The target is a DUF1651 domain-containing protein from Synechococcales.

Target sequence: MTQMLDTLWLLRTGADGGTEYVCFRGSADPIEMIEAYHLPPQMPLLKKRRWLNQSEAISCRRRLESSEGFRHGTPLF

Starting nanobody, numbered sequentially along the chain: QLQLVESGGGLVQAGGSMRLSCAASRNDDFFWMGWHRQAPGKQRELVAKIIFDDTDYADSVKGRFTISRDNTKNTVYLQMNSLKVEDTAVYYCAAFSLEDAEFYWGQGTQVTVSS

Predicted complex (target, then binder):
């Protein structure tokens, strides 16, 4: 069953102590995927912005959570 | 060049209300919009933010301040009610443009709350 996504934030601690973000935005095709990095006290930097179909978004989310150590959270910025 | 222009600041008595506006000069896709403030001798602090459809507030303003936006006018608002002397600060609008992949700041607007 395909999961419908509104806005989902995934977070991971970066090697230099900042926070890596991946955000999925949207409930249907296309789903926007935003990668960002935040090292306080600086404002966040956008690393990448892509548009995915639902199948791609679900696969990417699963990989990030299961293989790359991302977890659910909310932006600290 | 994207510009953020704040308006609505000024002098108000404690207990009063004031509405700040911040108009963007382009109709960009803004994933983050919000307000910071800086009181004299203090560090700049987040007051309220909108990330996509989610709002959040500093504890000191919850229940008194409301952030909203009008996408048809590229404008974000801060409605400030039950104002306290402690709310005196320069208020800065900020927005993250997805088109430019950058944060932009307004010039700031002074809010002075007198007792």
């Amino acid at each position: 069953m395909t999961q419908m996504l509104d806005t989902l934030w995934l977070l991971r601690t970066g090697a230099d102590g900042g926070t890596e973000y991946v955000c999925f935005r949207g409930s249907a095709d296309p789903i926007e995927m935003i990668e960002a990095y935040h090292l306080p006290p600086q404002m966040p930097l956008l690393k990448k912005r892509r548009w995915l179909n639902q199948s791609e978004a679900i696969s990417c989310r699963r990989r990030l959570e299961s293989s790359e150590g991302f977890r659910h959270g909310t932006p600290l910025f | 060049q994207l510009q953020l222009v704040e308006s609505g600041g000024g002098l108000v008595q404690a207990g009063g209300s004031m509405r700040l506006s911040c108009a963007a000069s382009r109709n960009d896709d803004f994933f983050w919009m919000g307000w910071h403030r800086q009181a004299p001798g203090k560090q700049r602090e987040l007051v309220a933010k909108i990330i996509f459809d989610d709002t959040d507030y500093a504890d000191s303003v919850k229940g008194r301040f409301t952030i909203s936006r009008d996408n048809t006018k590229n404008t974000v608002y801060l409605q400030m009610n039950s104002l306290k002397v402690e709310d005196t600060a320069v208020y800065y609008c900020a927005a993250f443009s997805l088109e430019d992949a950058e944060f932009y700041w307004g010039q700031g607007t002074q809010v002075t709350v007198s007792s």

All structures and binding effects described here are computed, and confirming them would take experiments.

The first mutant carries A101L in the binder's CDR3. The starting design has no reliable placement on the target, so Ala101 has no assignable contacts. The mutant scores about the same and is not kept. Its placement is also uncertain.

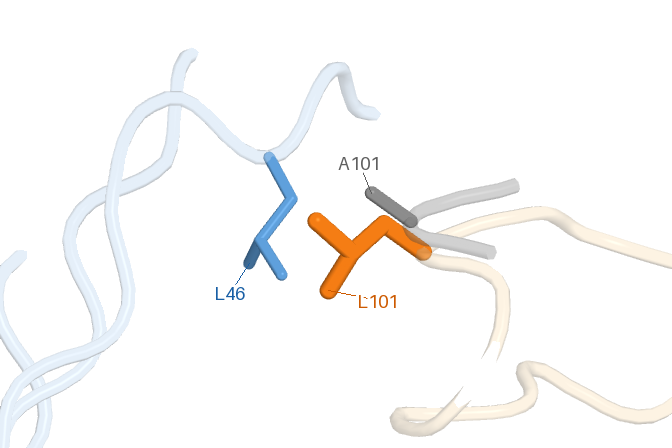
A101L near target Leu46, with the old side chain in gray, the new one in orange and target residues in blue. Dashes in these pictures mark polar contacts in a single prediction; the discussion ignores those that don't recur across predictions.

I51W replaces a CDR2 isoleucine whose contacts are likewise unknown. The edit is predicted to impair binding. No dependable complex emerges to explain why.

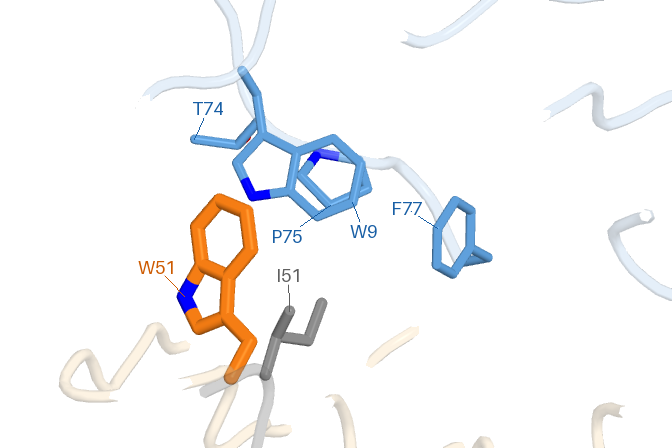
I51W with target Trp9, Thr74, Pro75 and Phe77.

I51F puts a smaller aromatic ring at the same position. Predicted affinity is again lower than that of the start, and the binding mode stays unresolved. The two results suggest that this position disfavors aromatic bulk.

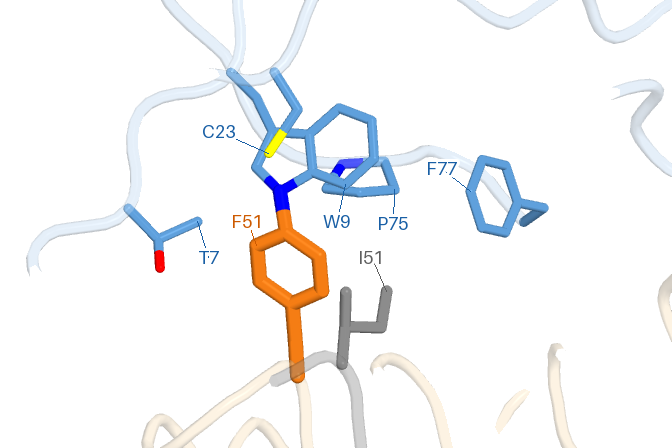
I51F with target Thr7, Trp9, Cys23, Pro75 and Phe77.

F96W enlarges a CDR3 aromatic residue with no established partners. The edit is predicted to be harmless but brings no gain. The complex remains poorly defined, and the start is still the running best.

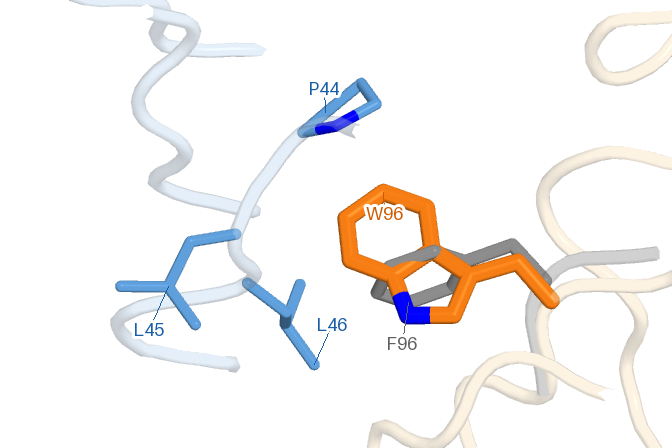
F96W beside target Pro44, Leu45 and Leu46.

F31L exchanges a CDR1 phenylalanine, also without assignable contacts, for leucine. This mutant is predicted to bind better and becomes the running best. The binder now adopts a defined position, with its Leu31 against target Trp9. A smaller nonpolar side chain may fit beside the indole more readily than a rigid ring does.

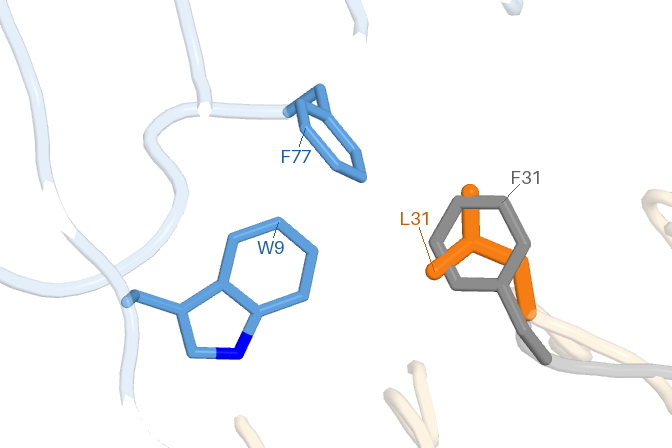
F31L with target Trp9 and Phe77.

L98G removes a CDR3 side chain that rests against target Ile34, Leu46 and Arg49. The mutant scores far below the running best. It can no longer be placed reliably, probably because glycine gives up nonpolar contact and loosens the loop.

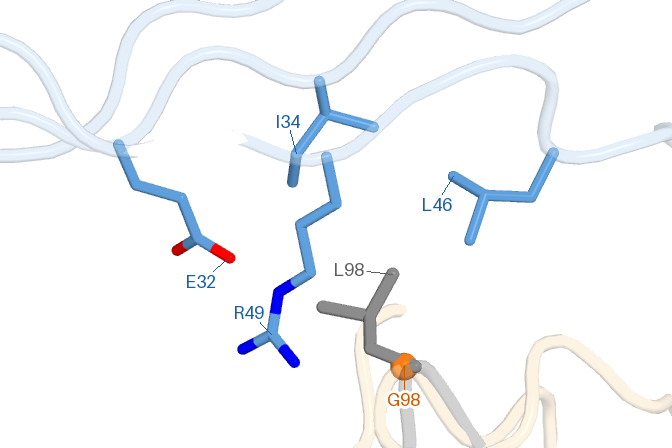
L98G laid onto the earlier design's pose, with target Glu32, Ile34, Leu46 and Arg49.

F103Q substitutes a polar amide for the CDR3 ring that contacts target Met43. Predicted affinity is much lower. The binding mode becomes uncertain, which suggests that the methionine needs a hydrophobic partner.

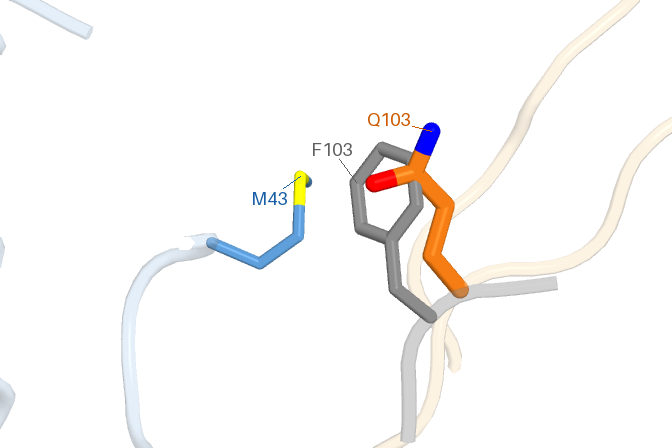
F103Q beside target Met43.

L31H changes the binder leucine that lies against target Trp9. The edit is predicted to be very harmful, and it leaves no trustworthy arrangement of the two chains. Histidine is both aromatic and polar, so the result fits a preference here for an aliphatic side chain.

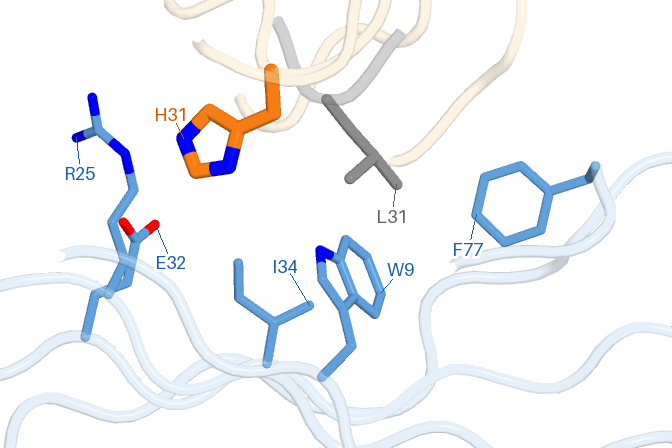
L31H with target Trp9, Arg25, Glu32, Ile34 and Phe77.

L98D places a carboxylate where the binder's leucine meets target Ile34, Leu46 and Arg49. The mutant is predicted to bind far worse and has no settled position. Any attraction to the arginine seems insufficient to offset losing the leucine and putting a charge beside two aliphatic residues.

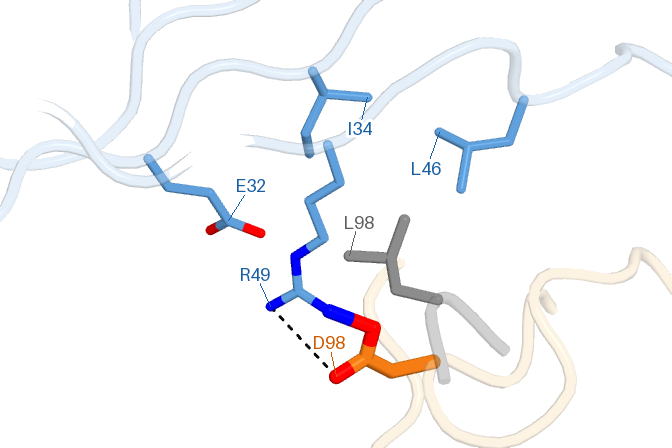
L98D with target Glu32, Ile34, Leu46 and Arg49.

The next mutant combines W32Y in CDR1 with F96L in CDR3. Binder Trp32 contacts target Phe77, and binder Phe96 contacts target Leu46. The pair scores far above the running best, and both edits are carried forward. Tyr32 reaches target Met43 as well as Phe77, while Leu96 only grazes target Pro44 and Leu46. Binder Leu31 gains target Phe77, and the framework residues His36 and Trp105 now meet target Met43. Smaller side chains may let the surfaces settle closer together, although neither edit can be credited separately.

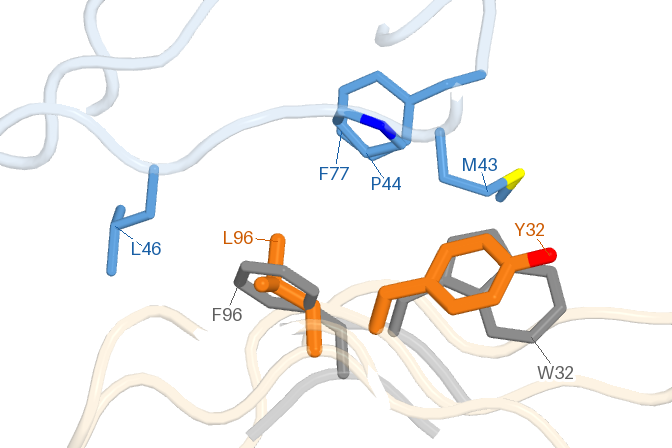
W32Y and F96L with target Met43, Pro44, Leu46 and Phe77.

F103L replaces the binder's phenylalanine on target Met43 with an aliphatic side chain. Predicted affinity is essentially unchanged, so the running best keeps Phe103. Leucine maintains the methionine contact, which suggests that a ring is not required. Elsewhere, binder Leu96 sits more firmly on target Pro44, while binder Leu31 loses target Phe77.

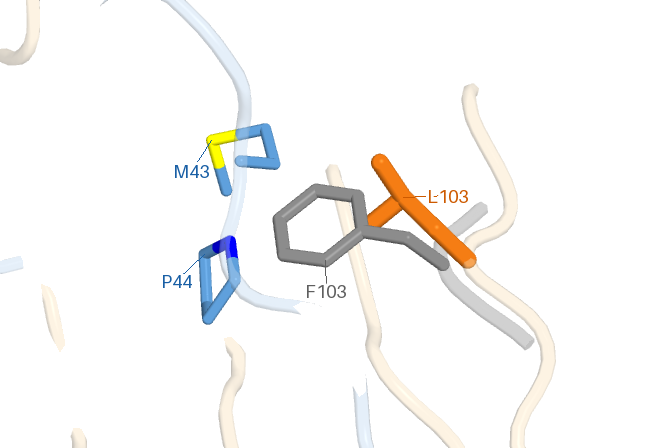
F103L with target Met43 and Pro44.

F52E alters a CDR2 ring that spans Thr7, Trp9, Cys23, Arg25 and Ile34 on the target's strands. The edit is predicted to impair binding severely. Glu52 makes only a salt bridge to target Arg25. Some contacts form elsewhere, but others disappear, including the salt bridge from binder Asp29 to target Arg49. An ion pair apparently cannot replace broad coverage of this partly nonpolar surface.

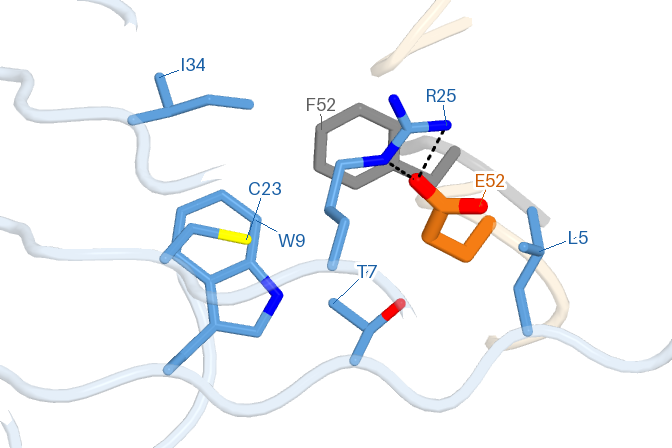
F52E with target Thr7, Trp9, Cys23, Arg25 and Ile34.

K49Y replaces a CDR2 lysine that lies along target Phe77 and hydrogen-bonds to its backbone. This mutant scores far below the running best and yields no reliable complex. A flexible, positive side chain probably suits the end of the target chain in a way that a bulky, neutral ring cannot.

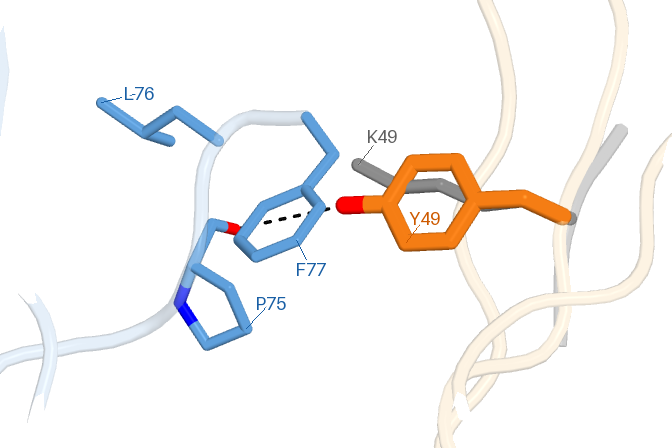
K49Y with target Pro75, Leu76 and Phe77.

A101L is now made in the running best, where binder Ala101 touches target Leu46. The edit is predicted to be helpful and is retained. Leu101 keeps that contact and extends to target Lys48. Binder Leu31 gains target Ile34 and Leu46, and binder Phe52 gains target Thr7, while binder Ile51 and Leu98 lose target Trp9 and Leu46, respectively. The edit was neutral in the starting design, so the added reach may matter only once the loop is seated.

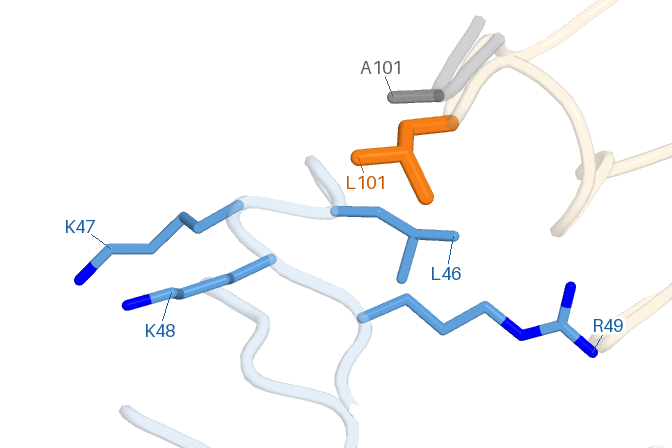
A101L with target Leu46, Lys47, Lys48 and Arg49.

I51L and L101E are introduced together. Binder Ile51 contacts target Pro75 and Phe77, and binder Leu101 contacts target Leu46 and Lys48. The double mutant is predicted to bind much worse. Leu51 keeps its predecessor's partners and adds target Trp9, whereas Glu101 retains only target Leu46 and forms no salt bridge to the lysine. Among other shifts, binder Glu99 loses its salt bridge to target Arg49, and binder Asp29 gains one to target Arg25. Charge against target Leu46 is a plausible cost, but the effects of the two edits cannot be separated.

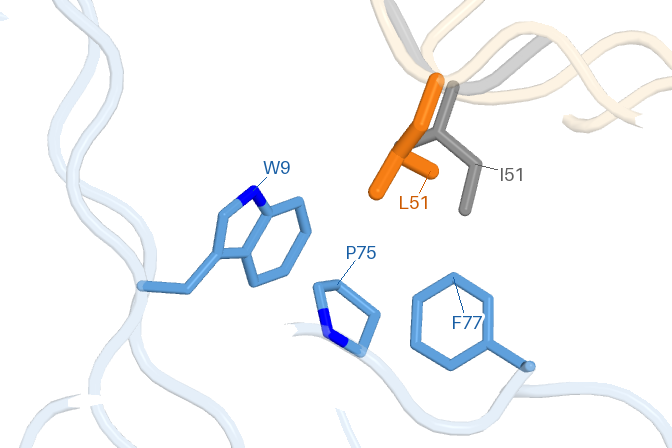
I51L with target Trp9, Pro75 and Phe77.

F52H puts a smaller, polar ring where the binder's phenylalanine covers target Thr7, Trp9, Cys23, Arg25 and Ile34. Predicted affinity is far lower. His52 touches only target Arg25, to which it hydrogen-bonds, and binder Leu31 loses target Ile34 and Phe77. As with glutamate, a polar bond to the arginine appears to be a poor exchange for wide nonpolar contact.

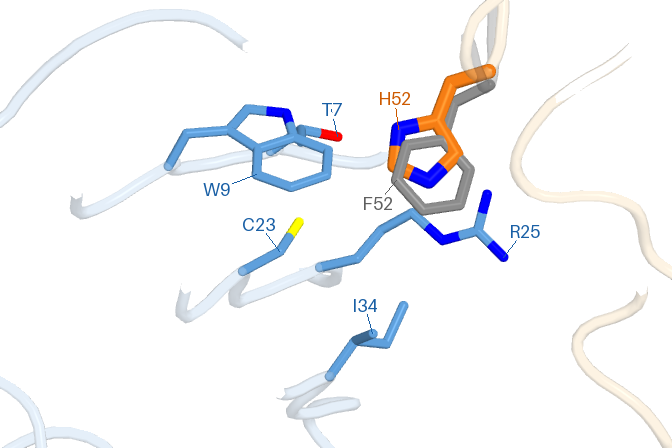
F52H with target Thr7, Trp9, Cys23, Arg25 and Ile34.

F103L is repeated with Leu101 present and binder Phe103 still against target Met43. Here it is predicted to improve binding, and the mutant becomes the running best. Leu103 preserves the methionine contact, and binder Leu31 loses target Leu46. These contacts do not explain the gain, though the earlier neutral result suggests that it depends on the nearby Leu101.

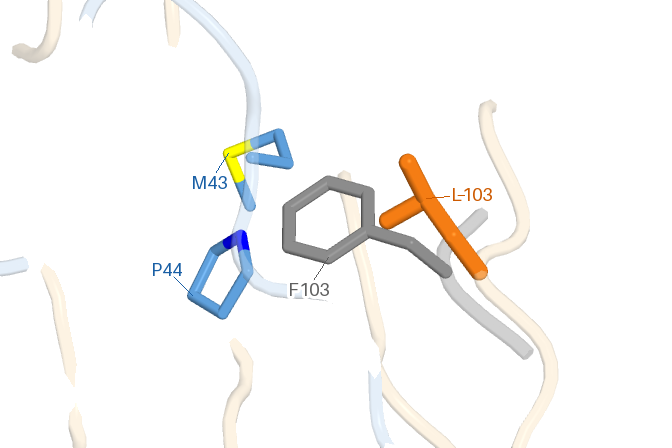
F103L beside target Met43 and Pro44.

The best design overall carries F31L, W32Y, F96L, A101L and F103L. It scores far above the start, and its interface is modelled with confidence.

Final sequence: QLQLVESGGGLVQAGGSMRLSCAASRNDDFLYMGWHRQAPGKQRELVAKIIFDDTDYADSVKGRFTISRDNTKNTVYLQMNSLKVEDTAVYYCAALSLEDLELYWGQGTQVTVSS

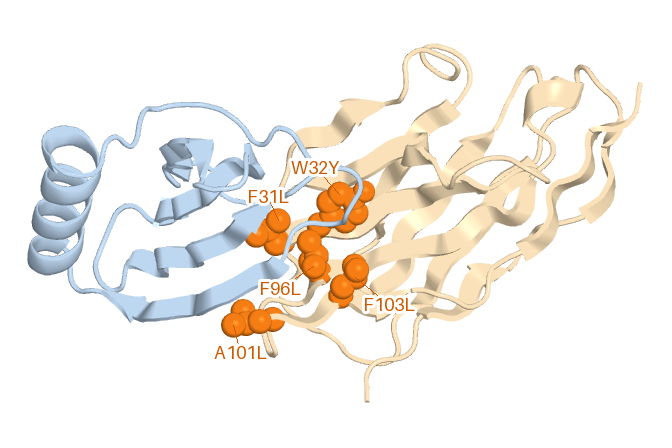
The final complex, with the target in pale blue, the binder in pale orange and side chains that differ from the start as orange spheres.

The predictions favor a mostly hydrophobic binder surface that covers both the target's strands and its adjoining loops. On the strands, binder Phe52 spans the patch around target Trp9, Cys23, Arg25 and Ile34, with a compact leucine at binder position 31 sharing Trp9 and Ile34. Binder leucines at 98 and 101 extend the coverage to target Leu46, Lys48 and Arg49. On the loops, binder Tyr32, His36, Leu103 and Trp105 gather around target Met43, and binder Leu96 meets target Pro44, with Tyr32 and Leu96 supported only as a pair. Target Phe77 is held by binder Leu31, Tyr32, Ile51 and Lys49, the last of which also supplies a hydrogen bond to its backbone. Binder Asp29 and Glu99 form salt bridges with target Arg49, although Asp29 also lies near the like charge of target Glu32, and neither position was varied.

The predictions disfavor polar or charged replacements at binder positions 31, 52, 98 and 103, even where a new salt bridge or hydrogen bond forms. They also argue against glycine at 98, tyrosine at 49, the pairing of Leu51 with Glu101 and, at least in the starting design, aromatic rings at 51. Moderately sized nonpolar side chains are often preferred to larger ones, and an edit that is neutral in one design may be predicted to help once its neighbors have changed.